Q: What surface of the target does this nanobody cover?

A: A largely helical face of a NifU N-terminal domain-containing protein from Alphaproteobacteria, formed by the start of the chain and a patch farther along. The structures and binding outcomes here are predictions, with no measurements behind them.

Q: The target sequence is: MSTTVLYTPEVLSLAVALARFPWREDFPLQGEARSRSCGSTIALGLAVDERSTVTEVGVRSQACAIGQAAAAIFAEAVVGMTGIEVHEAGRAVEDWLAGKVDLPDWPGLERIAAARDYPGRHGAVMLPWNAAMQVLPSA

The starting nanobody, numbered sequentially rather than by an antibody scheme, is: QVQLQESGGGLVQPGGSLRLSCAASGSISDAYPVGWYRQAPGKQREPVAISTSDGSTRYAEPVKGRFTISRDNAQNKVYLQMNSLKPEDTAVYYCWLLDIDSDMFSWGQGTQVTVSS

In silico complex, binder last:
Amino acid sequence: MSTTVLYTPEVLSLAVALARFPWREDFPLQGEARSRSCGSTIALGLAVDERSTVTEVGVRSQACAIGQAAAAIFAEAVVGMTGIEVHEAGRAVEDWLAGKVDLPDWPGLERIAAARDYPGRHGAVMLPWNAAMQVLPSA
Amino acid sequence: QVQLQESGGGLVQPGGSLRLSCAASGSISDAYPVGWYRQAPGKQREPVAISTSDGSTRYAEPVKGRFTISRDNAQNKVYLQMNSLKPEDTAVYYCWLLDIDSDMFSWGQGTQVTVSS
Repeated sequence: MSTTVLYTPEVLSLAVALARFPWREDFPLQGEARSRSCGSTIALGLAVDERSTVTEVGVRSQACAIGQAAAAIFAEAVVGMTGIEVHEAGRAVEDWLAGKVDLPDWPGLERIAAARDYPGRHGAVMLPWNAAMQVLPSA
Repeated sequence: QVQLQESGGGLVQPGGSLRLSCAASGSISDAYPVGWYRQAPGKQREPVAISTSDGSTRYAEPVKGRFTISRDNAQNKVYLQMNSLKPEDTAVYYCWLLDIDSDMFSWGQGTQVTVSS
């Protein structure tokens, strides 16, 4: 099945908009993730306050369009979340892609809901949460 | 690895028109989504226009009704017709293409559009 159905104008607009969140070398928290199925990669930078609430985000990505769109959705919403909330969201997104639960309530995730039907892209969707979970506390 | 190069930018008065052209170094397919984005000094990159393989188009709200994206696959070109130009349209305009076979974006070099009296 062709991936052209997945690459709607909305998904492409999200992917293009990812540049609004530039990655910087001076981010105090830096995570990485790779999708083995499509070879997409992400470098994620985060800053947190004293309560482990995310205050800044930046992304550098060598990802397919769906991976870039997922990273944009993550970056648009993550400021103001705690590490616990990000870990819970990451598990929920993973369970949703596996068909175990309905679409999570992460803001904007509905804009790429069709990606669930493309298993070869699930790893790309998970990249931002996987990278964040490496570096944010879970408790 | 398609290379993209924009042309057609320049200085134009408010209310004027420009047509931007984006030349691709290799064949582009109807299946390849194409688009334009712009970046003004000190501002974030913003999408302008998108054309998908099924002929669907999408425009950012500030340009709807004024800008039209089109393509000529036989000549490997993408166009942006810009009418009724306003000072807030001043930016560097970049074209892009998504190669659906490699799942990789190609980005243009940019062309400056300045709308000023």

The first step is Thr52→Asn in the binder's CDR2, where threonine rests against target Pro9. Would it tighten or loosen the predicted grip?

A: Loosen it greatly, leaving no reliable pose. Asparagine lacks threonine's methyl group, and its polar amide probably suits the proline ring poorly.

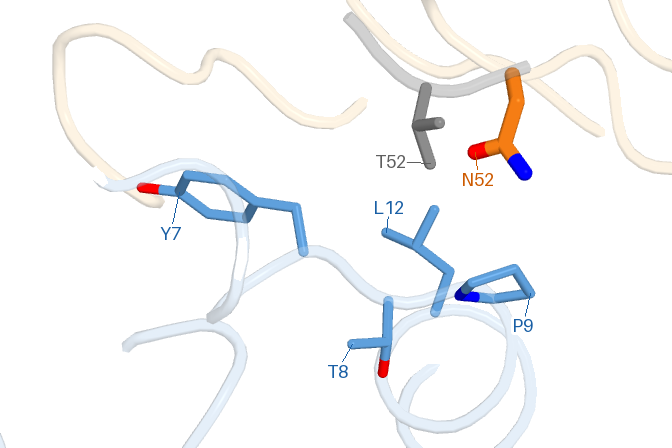
Thr52→Asn beside target Tyr7, Thr8, Pro9 and Leu12, with the old side chain gray, the new one orange and target residues blue. The close-ups each come from a single predicted structure, whose polar contacts are dashed; only those that persist from model to model count as bonds in the text.

Q: Next is Ile50→Leu/Arg58→Gly/Trp96→His. CDR2's Ile50 touches target Pro9, Leu12 and Ser13, and Arg58 touches Pro9; CDR3's Trp96 covers target Leu12 and Val16. Is this a predicted improvement or regression?

A: A large regression, with no dependable placement. Nonpolar contact is probably lost, though no single substitution can be blamed.

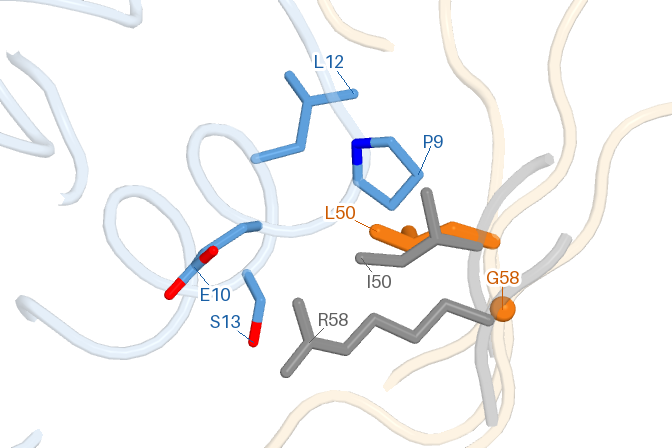
Ile50→Leu and Arg58→Gly, overlaid on the parent's pose, near target Pro9, Glu10, Leu12 and Ser13.

Q: In CDR3, Ile100 touches target Thr4, and Ser102 has no lasting contact. Asp103 hydrogen-bonds to target Tyr7, meets Cys64 and forms a salt bridge with Arg121. Does Ile100→Met/Ser102→Thr/Asp103→Glu weaken or strengthen the modelled association?

A: It strengthens it, and this becomes the parent sequence. Met100 reaches target Thr3, Thr4 and Tyr7. Glu103 keeps the hydrogen bond and salt bridge, trades Cys64 for Thr3, and adds a backbone-to-backbone hydrogen bond with Ala65. Thr102 stays unengaged, while binder Met104 gains target Ala63 and Phe105 gains Val16. Longer side chains may seat the loop better, but the credit is shared.

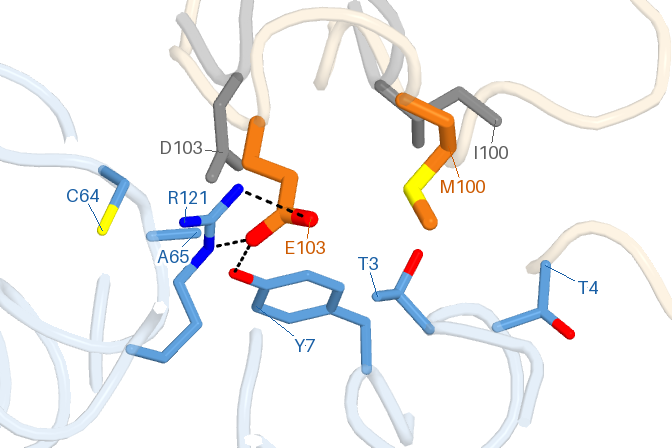
Asp103→Glu and Ile100→Met with target Thr3, Thr4, Tyr7, Cys64, Ala65 and Arg121.

Q: Binder Ile50 now lies against target Pro9 and Leu12. After Ile50→Trp, is the nanobody expected to attach better?

A: No, far less well, and no credible pose emerges. The indole is probably too bulky for the space beside this helix.

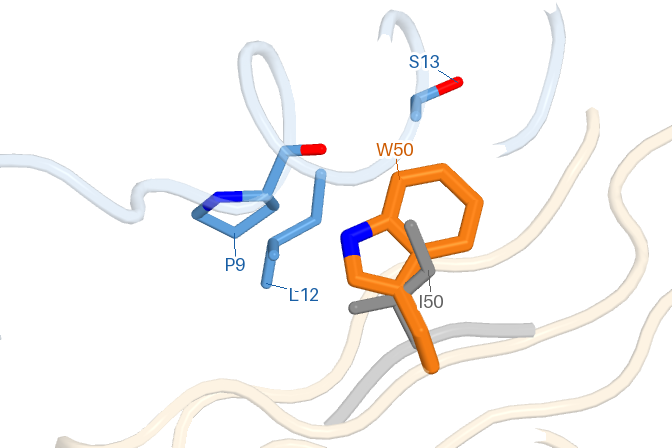
Ile50→Trp, overlaid on the parent's pose, beside target Pro9, Leu12 and Ser13.

Q: Consider Thr52→Phe/Leu98→Phe/Phe105→Ser. Thr52 meets target Pro9. In CDR3, Leu98 touches target Tyr7 and Ala65, and Phe105 spans Leu12, Ala15, Val16, Ala65 and Gln68. Would the computed grip tighten or loosen?

A: It would loosen sharply, with the binder's position uncertain. The new rings may crowd the interface while serine leaves a hollow, though these effects cannot be separated.

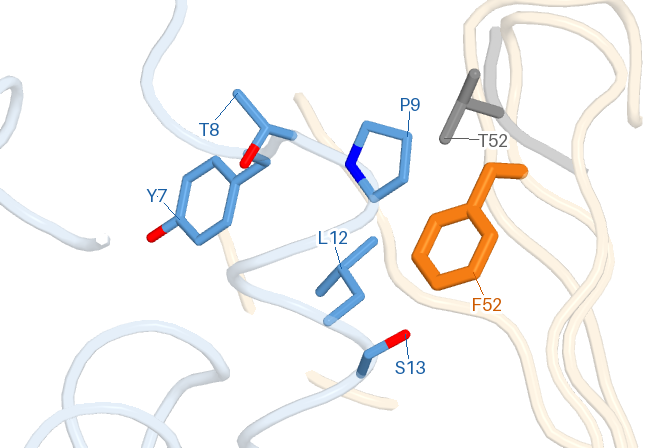
Thr52→Phe near target Tyr7, Thr8, Pro9, Leu12 and Ser13.

Q: What about Ile50→Pro/Ser53→Met/Phe105→Leu? Ile50 and Phe105 both adjoin target Leu12, and CDR2's Ser53 only grazes target Thr4. Does predicted binding improve or regress?

A: It regresses badly, with no trustworthy pose. Proline may distort the binder's strand, and leucine may cover less than the ring does.

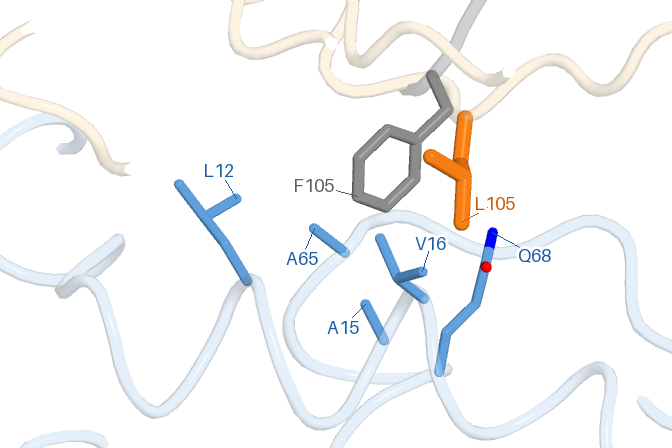
Phe105→Leu among target Leu12, Ala15, Val16, Ala65 and Gln68.

Q: Thr52→Phe/Met104→Pro replaces the residues touching target Pro9 and Ala63, respectively. Does it weaken or strengthen the expected association?

A: It weakens it greatly, and the placement is unresolved. Both variants with Phe52 fare poorly, suggesting crowding, but proline could also bend CDR3 out of shape.

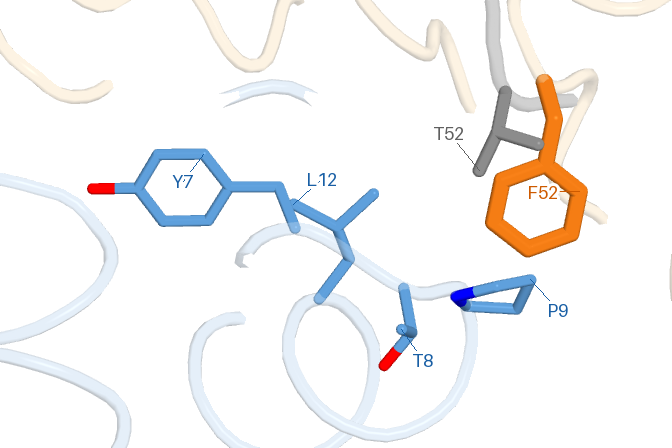
Thr52→Phe, overlaid on the parent's pose, near target Tyr7, Thr8, Pro9 and Leu12.

Q: Neither CDR1's Tyr32 nor CDR2's Thr57 keeps a contact with the target. After Tyr32→Asn/Thr57→Ile, is the binder predicted to attach better?

A: Yes, it attaches better, and both substitutions enter the parent sequence. Neither new residue engages the target consistently, so contacts do not explain the gain.

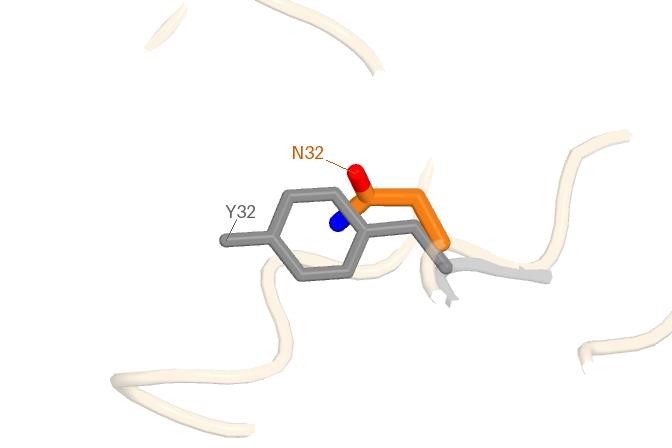
Tyr32→Asn, with no target residue close enough to draw.

Q: Binder Glu103 now hydrogen-bonds to target Thr3, Tyr7 and the Ala65 backbone, and pairs with Arg121. Phe105 still covers the patch around target Leu12. Would Glu103→Gln/Phe105→Ser tighten or loosen the modelled grip?

A: Loosen it severely, with no convincing pose. Glutamine lacks the charge for a salt bridge and serine lacks the ring; either loss could be responsible.

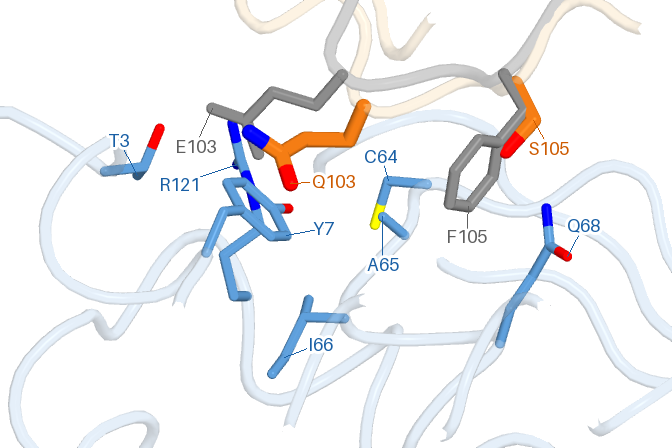
Glu103→Gln and Phe105→Ser, overlaid on the parent's pose, with target Thr3, Tyr7, Cys64, Ala65, Ile66, Gln68 and Arg121.

Q: Ser53 skims target Thr4, while Leu98 sits against target Tyr7 and Ala65. Is Ser53→Leu/Leu98→Val a predicted improvement or regression?

A: A regression. Leu53 settles against Thr4, but Val98 only brushes Tyr7 and target Leu12. Binder Gln44 gains a hydrogen bond to target Arg20, while Glu103, Met104 and Phe105 lose packing against target Thr3, Cys64 and Leu12, respectively. Valine may be too short to support CDR3.

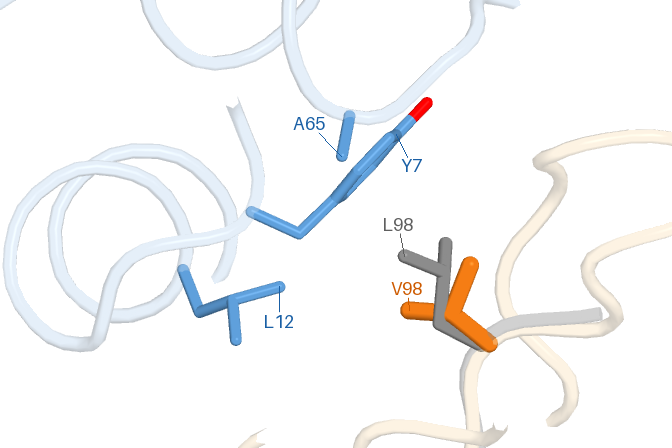
Leu98→Val with target Tyr7, Leu12 and Ala65.

Q: Leu98→Pro/Asp101→Glu changes that same leucine and a CDR3 aspartate with no persistent target contact. Does the computed association weaken or strengthen?

A: It weakens markedly, leaving the pose in doubt. Proline probably shortens the reach toward target Tyr7 and constrains the backbone, though Glu101 may contribute.

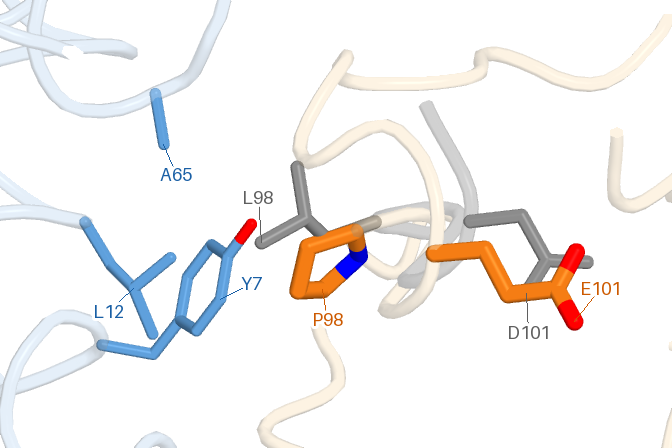
Leu98→Pro and Asp101→Glu, overlaid on the parent's pose, with target Tyr7, Leu12 and Ala65.

Q: Take Ser53→Leu/Arg58→Tyr/Glu103→Tyr. Ser53 grazes target Thr4, Arg58 touches Pro9, and Glu103 bonds to Thr3, Tyr7, Ala65 and Arg121. Is the binder expected to attach better?

A: No, much less well. Leu53 contacts Thr4 and Tyr58 keeps Pro9. Tyr103 lies against target Tyr7, Cys64 and Arg121 and retains the backbone bond, but the salt bridge and other hydrogen bonds disappear. Binder Gln44 gains its bond to target Arg20, while Met104 loses Cys64 and Phe105 loses Val16. Added packing probably cannot replace the carboxylate's interactions.

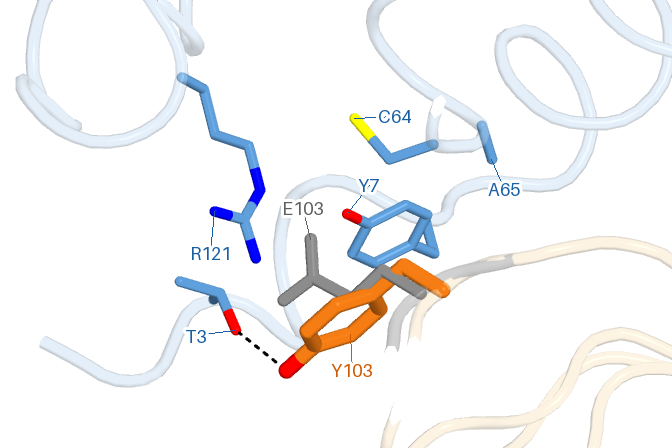
Glu103→Tyr with target Thr3, Tyr7, Cys64, Ala65 and Arg121.

Q: CDR1's Pro33 rests on target Leu12, and Leu98 on target Tyr7 and Ala65. Would Pro33→Gly/Leu98→Tyr tighten or loosen the predicted grip?

A: Loosen it. Gly33 hardly reaches Leu12, while Tyr98 touches Tyr7, Leu12 and Ala65 and hydrogen-bonds to the Ala65 backbone. Binder Gln44, Ser56 and Arg58 gain interactions with target Arg20, Pro9 and Glu10, respectively. Yet Glu103 loses its hydrogen bond to target Thr3 and its packing against Thr3 and Tyr7. Tyrosine may displace it, or glycine may slacken CDR1.

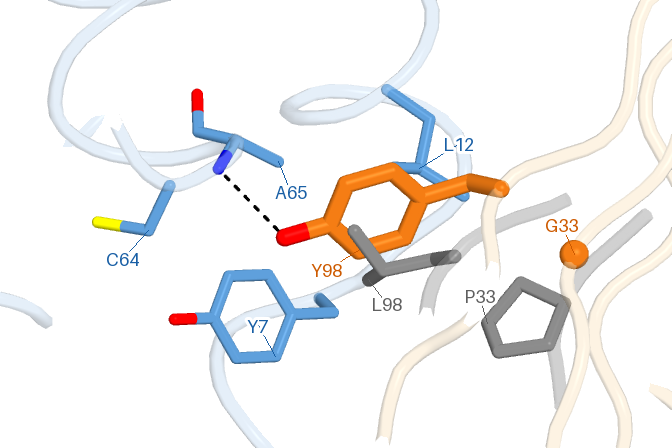
Leu98→Tyr and Pro33→Gly with target Tyr7, Leu12, Cys64 and Ala65.

Q: Binder Thr52 now touches target Thr8 and Pro9. Is Thr52→Asp a modelled improvement or regression?

A: A steep regression, without a reliable pose. Burying a charge against the proline ring is probably costly.

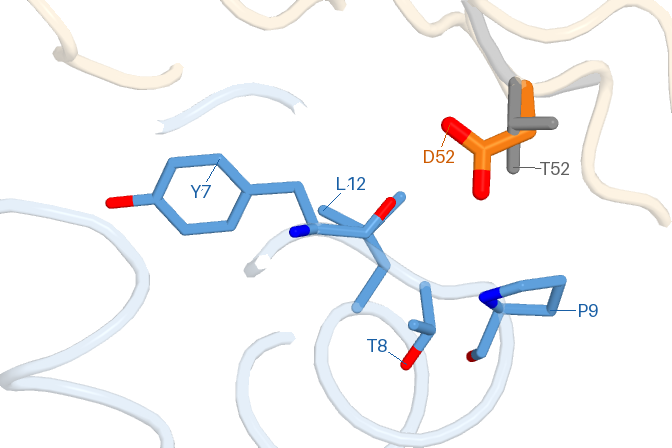
Thr52→Asp, overlaid on the parent's pose, near target Tyr7, Thr8, Pro9 and Leu12.

Q: Thr52→Val alters that same contact with target Thr8 and Pro9. Does it weaken or strengthen the predicted association?

A: It strengthens it, and is kept. Val52 touches only Pro9. It preserves threonine's branched shape with a methyl replacing the hydroxyl. A compact, nonpolar preference would also fit the results with asparagine, aspartate and phenylalanine.

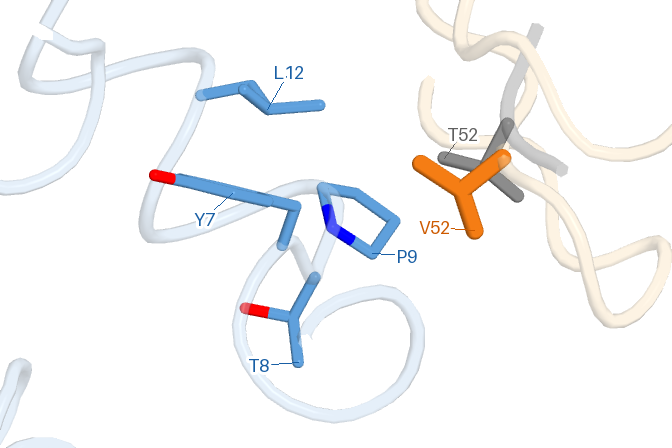
Thr52→Val near target Tyr7, Thr8, Pro9 and Leu12.

Q: Which design is best overall?

A: The one carrying Tyr32→Asn/Thr52→Val/Thr57→Ile/Ile100→Met/Ser102→Thr/Asp103→Glu. It is predicted to bind far better than the start, with a confidently modelled interface.

Its sequence is: QVQLQESGGGLVQPGGSLRLSCAASGSISDANPVGWYRQAPGKQREPVAISVSDGSIRYAEPVKGRFTISRDNAQNKVYLQMNSLKPEDTAVYYCWLLDMDTEMFSWGQGTQVTVSS

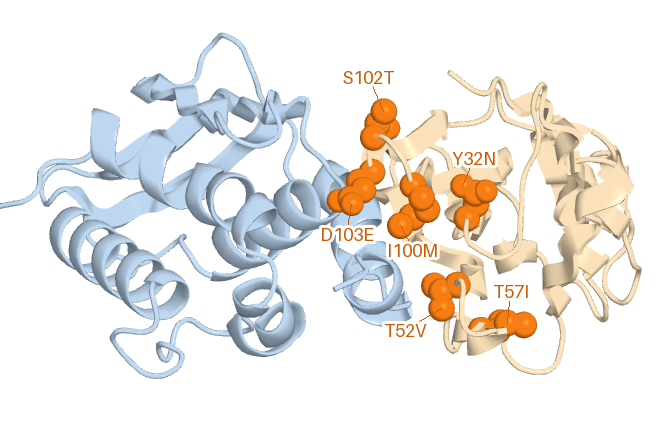
The final complex, with the target pale blue, the binder pale orange and side chains that differ from the start as orange spheres.

Q: What does this target want from a binder?

A: The predictions favor nonpolar cover for the target helix running through Pro9, Leu12 and Val16. On the binder, that means compact Val52 and Ile50 against Pro9, with Pro33, Trp96 and aromatic Phe105 around Leu12. Framework Tyr37, Arg45 and Trp107 close over Val16.

Beside target Tyr7, they favor medium-sized Leu98, flexible Met100 and an acidic Glu103 that also reaches Arg121. The evidence for these, and for positions 33, 96 and 105, comes from combined substitutions and is less certain.

They argue against asparagine or aspartate at 52 and tryptophan at 50. More tentatively, avoid a ring at 52, proline at 50, 98 or 104, a smaller side chain at 105, and losing the charge at 103. Extra contacts alone do not guarantee better predicted binding.